Substitutions in a minibinder against a DUF4314 domain-containing protein

Target, a DUF4314 domain-containing protein: MQFPSKEQVARQRRLYPAGTRVELVQMDDAQAPPVGTRGTVIGVDDTGSIMVNWDNGSGLNVIYGVDHCKEVSNE

Starting binder: DEELEKIFIKFYRLAGRIVRIQNVLRKGEASSSKEVKKLKKRRKKLFLEIKKLLKENGFTIKDVKELFGKDEGVKPKFKVIEELDKQ

Folding the sequences together gives this model.
């Protein structure tokens, strides 16, 4: 069972401030956007999950330690 | 325990969807009163899905609260967990 520490949550918030552009790398969910979909970070919640507005309209969070995204340039 | 992690992941996804709806409603970002009604209905269904998930796997709301109260890390603050008692 994986609970992020307070420090891990704080680190997530520093790495993914609101407005950060990200690309989906992995999310095993029937409603996930396709891998490679880009989105804009809204924030990070108390579980360390990254809240993202995906460009295809999806709003699924990137779950800490389970799903994966990567930061992409704002260009 | 692989089965426990799968249940936990499902819980996190359902809870995250509820938090997203609550944020939209709290910020007044819904497009119409009709959309507000749709969001509230979906939120209620998501709470029921969480209760079903827990019941099917032999967990009570107390078990979820106890799990989040352990000293192994940051205790996530979920309004969703508090609201399960009300539903």
């Amino acid at each position: 069972m994986q609970f992020p520490s307070k420090e891990q949550v704080a680190r997530q918030r520093r790495l993914y401030p609101a407005g950060t552009r990200v690309e989906l790398v992995q999310m095993d969910d029937a409603q996930a956007p396709p891998v490679g979909t880009r989105g804009t970070v809204i924030g990070v919640d108390d579980t360390g999950s990254i809240m993202v507005n995906w460009d295809n309209g999806s709003g699924l969070n990137v779950i800490y330690g389970v799903d994966h995204c990567k930061e992409v340039s704002n260009e | 325990d692989e089965e426990l992690e799968k249940i936990f992941i499902k819980f996190y996804r359902l809870a995250g969807r509820i938090v997203r709806i609550q944020n939209v409603l709290r910020k007044g970002e819904a497009s119409s009163s009709k959309e507000v009604k749709k969001l509230k209905k979906r939120r209620k269904k998501l709470f029921l899905e969480i209760k079903k998930l827990l019941k099917e796997n032999g967990f009570t709301i107390k078990d979820v609260k106890e799990l989040f109260g352990k000293d192994e890390g940051v205790k996530p603050k979920f309004k969703v967990i508090e609201e399960l008692d009300k539903q």

Every structure and outcome here reflects a computed prediction of the interface, not a laboratory measurement.

1. Q: What does F68K, in the binder's third helix, do to binding? A: It is predicted to impair binding. Binder F68 rests against target F3, and with lysine there the binder cannot be placed with confidence. Losing an aromatic contact may be the cause. The starting sequence remains the working design.

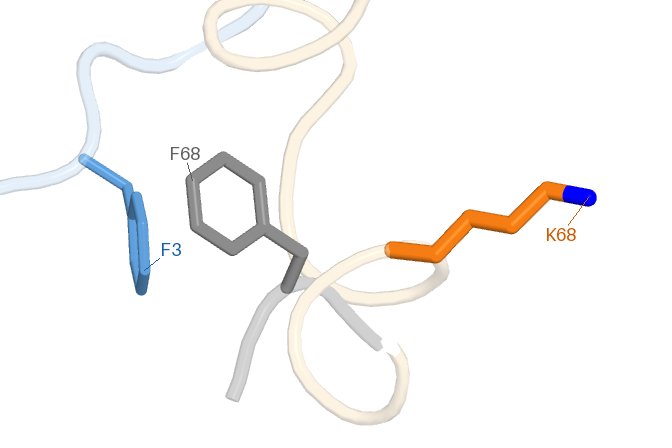
F68K near target F3, with the variant overlaid on the earlier pose, the old side chain gray, the new one orange and the target blue. Dashes in these pictures mark polar contacts in a single prediction; some don't hold up in repeat predictions, and the text doesn't count them.

2. Q: Might E5D/G16D be expected to bind more poorly? A: No; it should bind far better, and it becomes the working design. In binder helix 1, E5 only grazes target M1, whereas D5 lies against it and hydrogen-bonds to its backbone. Binder G16 hardly reaches target N61, but D16 packs and hydrogen-bonds with it, despite the like charge of target D45 nearby. Either substitution, or both, could supply the gain.

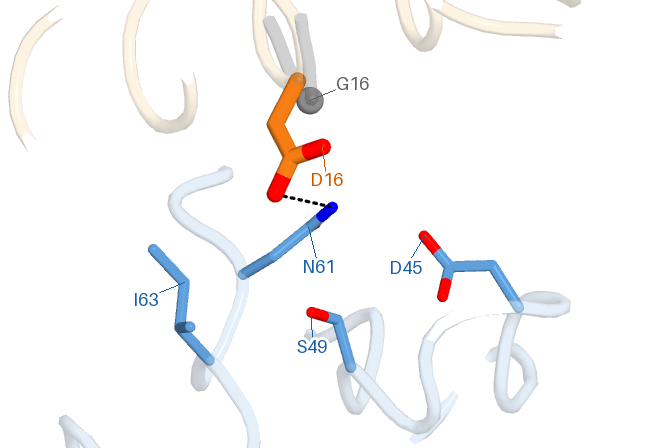
G16D with target D45, S49, N61 and I63.

3. Q: What does D16E do to binding? A: It strengthens predicted binding and is carried forward. Glutamate keeps the contacts with target N61 and adds a hydrogen bond to target S49, while still close to target D45. Its extra methylene probably brings the serine within reach.

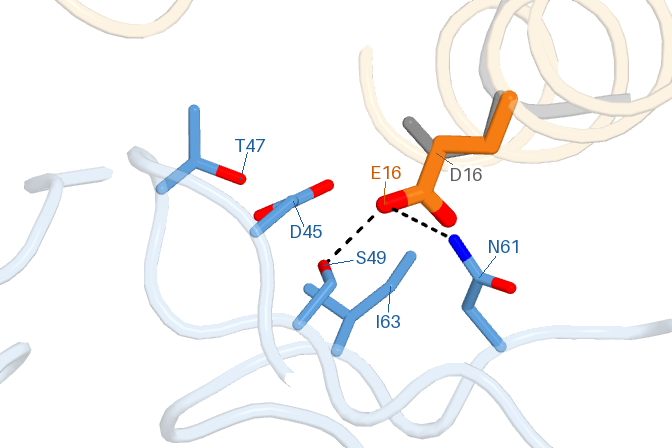
D16E with target D45, S49 and N61.

4. Q: Is R20E worth pursuing for binding? A: No, it is predicted to bind far worse. Binder R20, in helix 1, hydrogen-bonds to target N53 and N61 and to the backbone of target V52 and G59. Glutamate keeps only the bond to N61, likely because it cannot donate hydrogen bonds as arginine does. A new bond from binder R17 to target Q31 does not compensate.

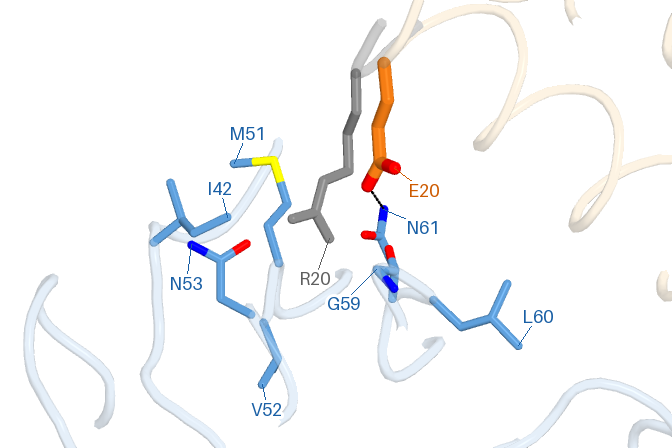
R20E with target V52, N53, G59 and N61.

5. Q: Would R17W be preferred over the working design for engaging the target? A: No, the working design is expected to bind far better. In helix 1, binder R17 leans on target L60. Tryptophan keeps that contact and adds target G59, while binder R13 gains target M27. These added contacts do not explain the loss.

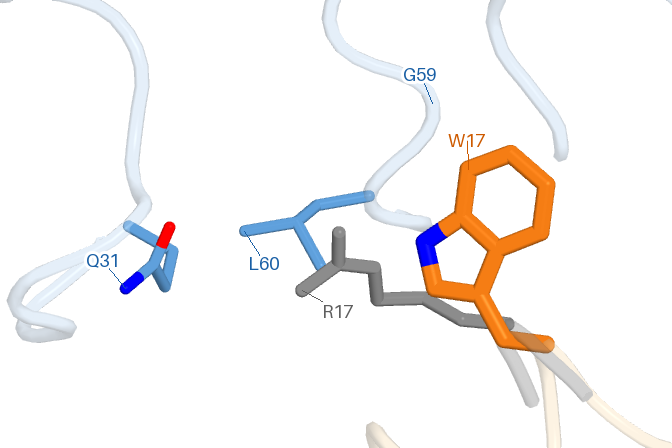
R17W with target Q31, G59 and L60.

6. Q: Is L4E/K44R beneficial, detrimental or neutral? A: Neutral in the prediction, so it is not kept. These binder positions, in helices 1 and 2, make no lasting contact with the target before or after.

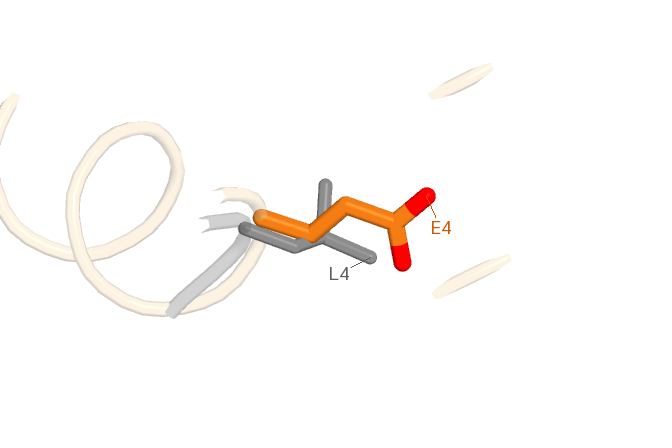
L4E, with no target residue near enough to draw.

7. Q: How does E16D/D71V affect binding? A: It impairs modelled binding. Shortening binder E16 gives up the hydrogen bond to target S49, undoing the gain of candidate 3. Binder loop residue 71 touches target F3 as either aspartate or valine, but binder V74 loses target T47. The valine's share of the decline is unclear.

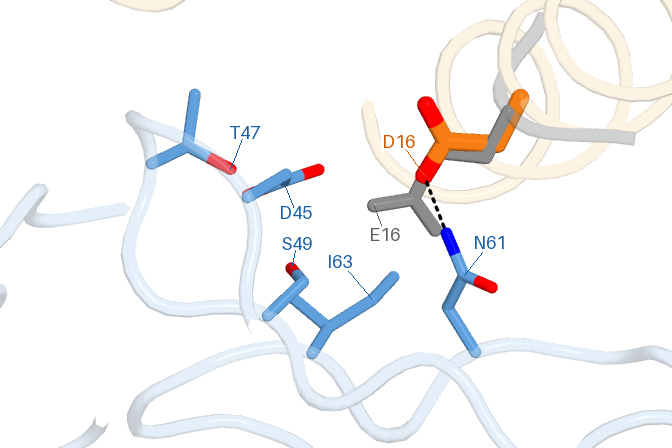
E16D with target D45, S49 and N61.

8. Q: Might F59Y be expected to bind more poorly? A: No; predicted binding is similar, and the working design stands. Neither ring makes sustained target contact from this binder loop, so the added hydroxyl has no evident partner across the interface.

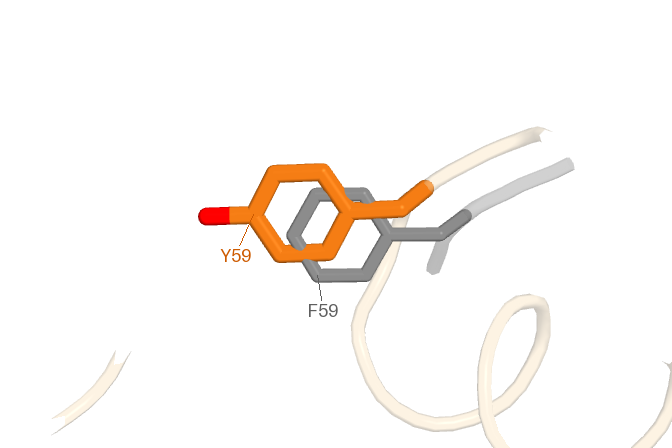
F59Y, with no target residue near enough to draw.

9. Q: What does D71M do to binding? A: It greatly weakens predicted binding. Methionine meets target F3 as aspartate does, but binder V74 again parts from target T47. The aspartate may help shape the loop leading into binder helix 4.

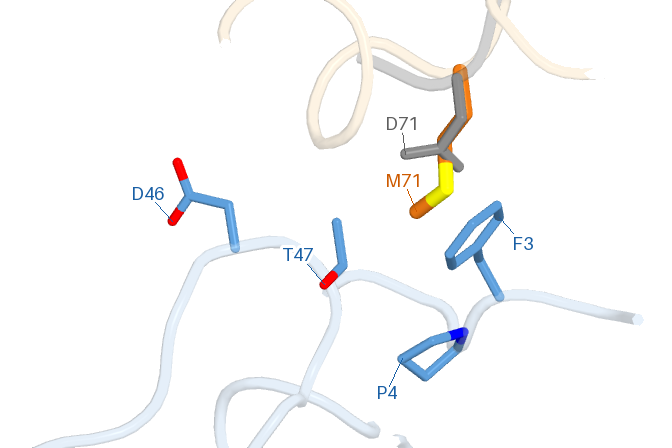
D71M with target F3, P4, D46 and T47.

10. Q: Is Y12M worth pursuing? A: Not for binding, which is computed to be about the same, so it is set aside. Binder Y12, in helix 1, sits against target F3, T47 and I63 and hydrogen-bonds to T47. Methionine only brushes T47 and I63, but binder K77 gains a hydrogen bond to target T47, which may offset the loss.

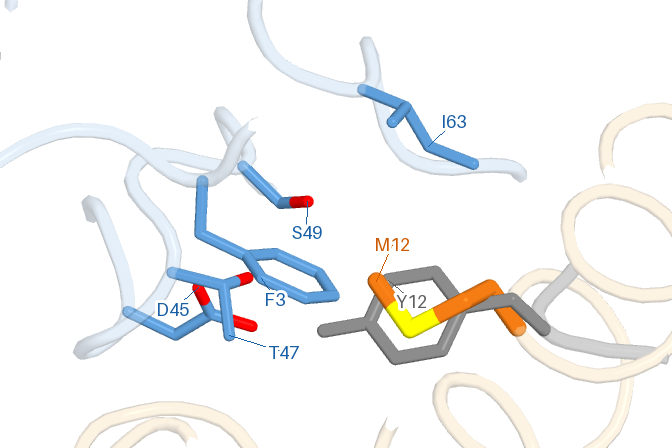
Y12M with target F3, T47 and I63.

11. Q: Would Y12M/K70E be preferred over the working design? A: No, it is predicted to bind far worse. Binder M12 keeps target F3 and I63 but loses T47, while binder K77 and R17 gain hydrogen bonds to target T47 and Q31, respectively. Since Y12M alone is neutral, K70E or the pairing seems responsible. Binder loop residue 70 has no stable target contact in either form, though longer-range repulsion from the acidic target is possible.

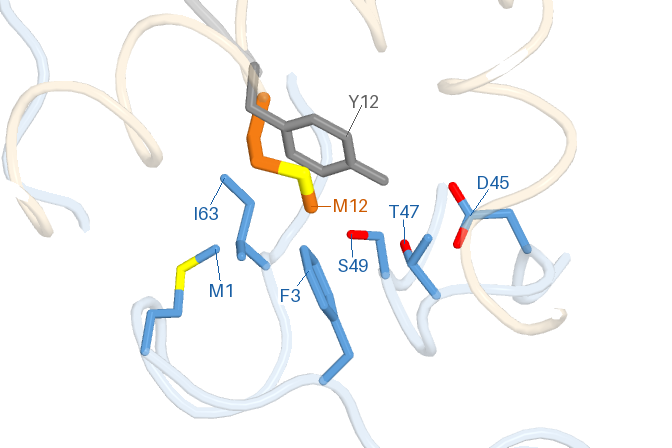
Y12M with target M1, F3, T47 and I63.

12. Q: Which label fits R20W: beneficial, detrimental or neutral? A: Strongly detrimental, by prediction. The arginine's hydrogen bonds to target V52, N53, G59 and N61 all vanish, and tryptophan merely skims target M51. A bulky ring seems a poor match for these polar groups.

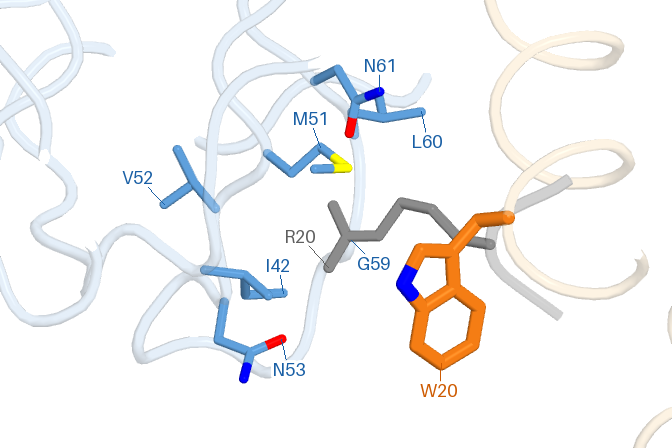
R20W with target M51, V52, N53, G59 and N61.

13. Q: How does E16N/K77I affect binding? A: It is predicted to impair binding severely. Binder N16 still touches target N61 but lacks the hydrogen bonds to it and to target S49. In binder helix 4, I77 trades the lysine's salt bridge with target D45 for a glancing contact with target T47. Binder Y12 picks up target M1, but the lost polar contacts probably matter more. The two effects cannot be separated.

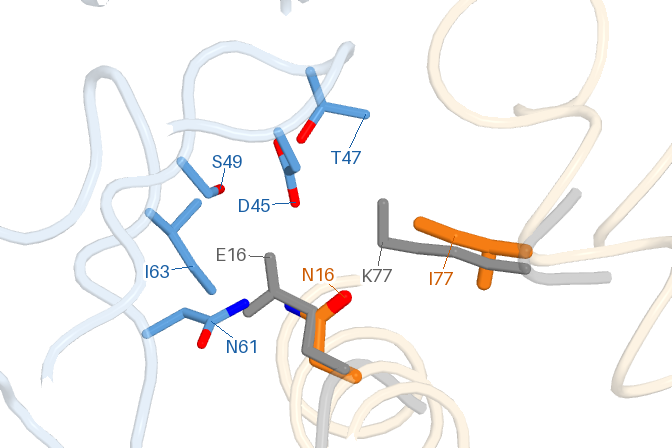
E16N/K77I with target D45, T47, S49 and N61.

14. Q: Might F68K/D71V be expected to bind more poorly? A: Yes, much poorer binding is expected. Binder F68, only just touching target F3 in the working design, becomes a lysine that hydrogen-bonds to the backbone of target M1. Binder residue 71 stays against F3, but binder V74 loses target T47. F68K also hurts in candidate 1, though both substitutions may contribute here.

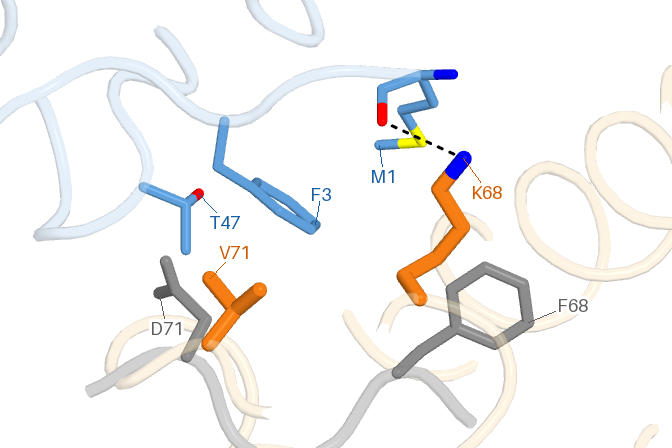
F68K/D71V with target M1, F3 and T47.

15. Q: What does I9W do to binding? A: It sharply weakens modelled binding. Binder I9, in helix 1, rests on target V66, and tryptophan spreads onto target M1, F3 and I63 too. Binder R13 and F68 gain target M27 and M1, respectively. However, binder D5 loses its hydrogen bond to target M1, and binder V74 leaves target T47, suggesting that the large ring displaces useful contacts.

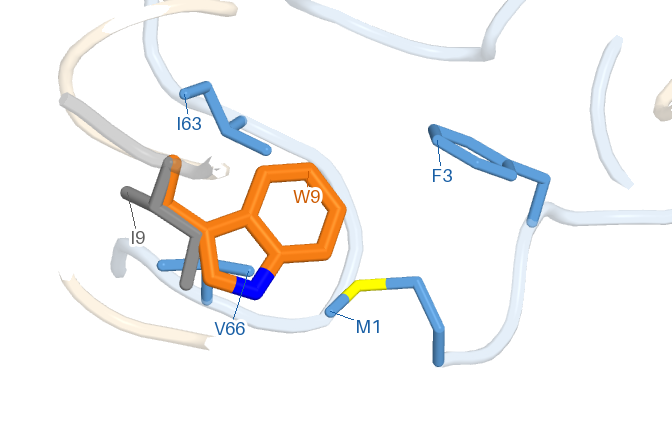
I9W with target M1, F3, I63 and V66.

16. Q: Is V74Y worth pursuing for binding? A: No, it is expected to bind far worse. Binder V74, in helix 4, nestles against target F3 and T47, and tyrosine keeps only F3. Binder Y12, F68 and K77 gain contacts with target M1, F3 and T47, respectively, perhaps as the interface shifts around an oversized side chain.

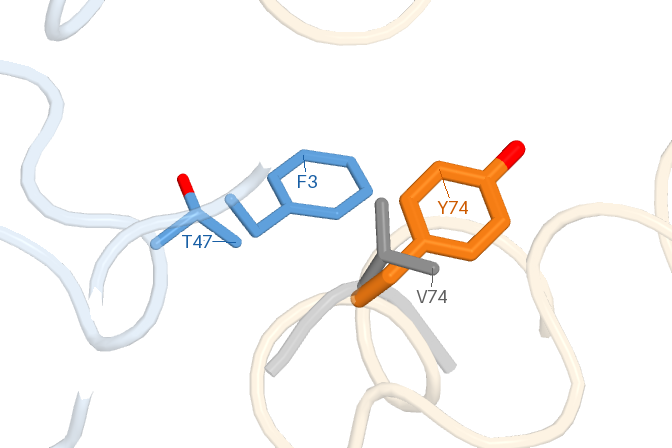
V74Y with target F3 and T47.

17. Q: Would Y12M/D71V be preferred over the working design? A: No, predictions strongly favor the working design. Binder residue 12 loses target T47 and I63, keeping only target F3, which binder V71 and F68 also contact. With Y12M neutral alone, replacing D71 is the likely cause, by itself or in combination.

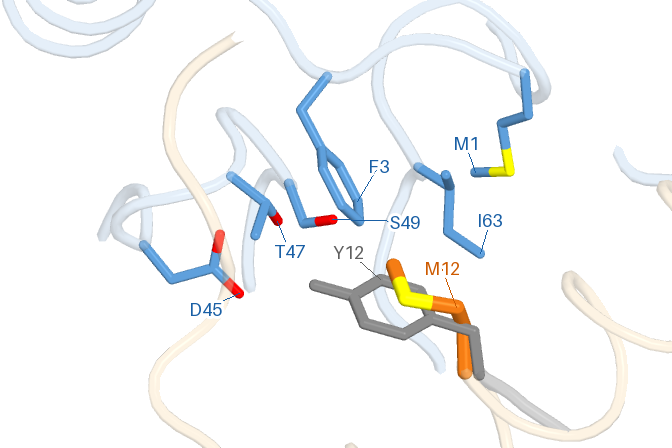
Y12M with target F3, T47 and I63.

18. Q: Is V74L beneficial, detrimental or neutral? A: Highly detrimental to predicted binding. Leucine retains the valine's contacts with target F3 and T47, and binder Y12 gains a hydrogen bond to target S49. The contacts leave this unexplained, although the results for leucine and tyrosine both suggest limited room.

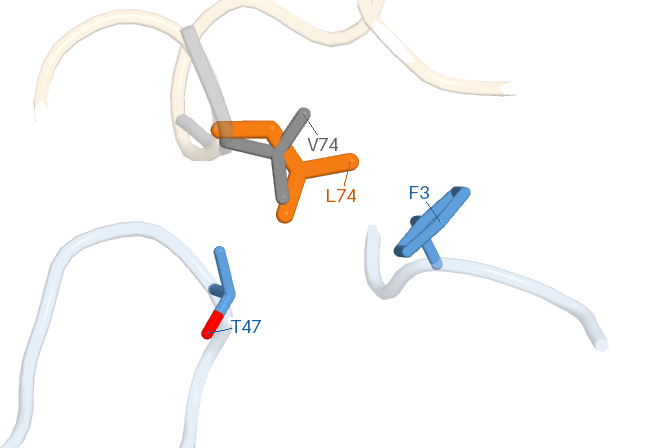
V74L with target F3 and T47.

The best design overall is candidate 3, carrying E5D/G16E relative to the start. It has a confidently modelled interface and is predicted to bind far better than the starting binder.

Final binder: DEELDKIFIKFYRLAERIVRIQNVLRKGEASSSKEVKKLKKRRKKLFLEIKKLLKENGFTIKDVKELFGKDEGVKPKFKVIEELDKQ

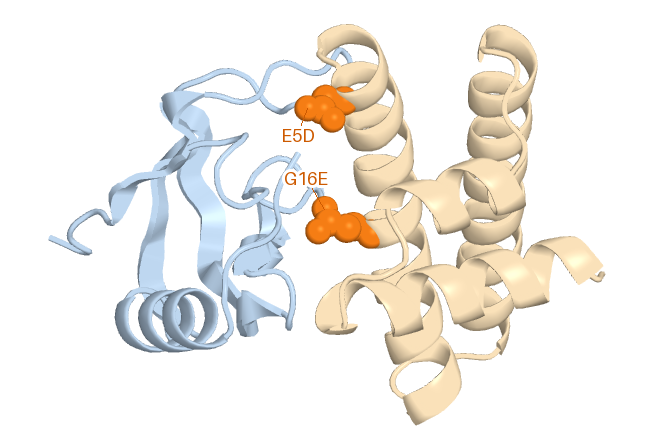
The final complex, with the target pale blue, the binder pale orange and the E5D/G16E side chains as orange spheres.

Against this target, the predictions favor an interface carried mainly by binder helix 1. Its polar anchors are an arginine at 20, bonding to target V52, N53, G59 and N61, and a glutamate at 16, long enough to reach target S49 as well as N61. Binder D5 bonds to the backbone of target M1, and binder R13 forms salt bridges with target D29 and D67, though neither is tested alone. Binder F8, I9 and Y12 cover the nonpolar surface of target M1, F3, I63 and V66, with methionine tolerated at 12 only as a lone substitution.

Beyond that helix, the predictions favor keeping binder F68 and D71 near target F3, a compact valine at 74 against target F3 and T47, and probably binder K77 paired with target D45. They disfavor tryptophan at binder positions 9, 17 and 20, larger residues at 74, hydrophobic replacements at 71, and glutamate at 20 or, alongside Y12M, at 70.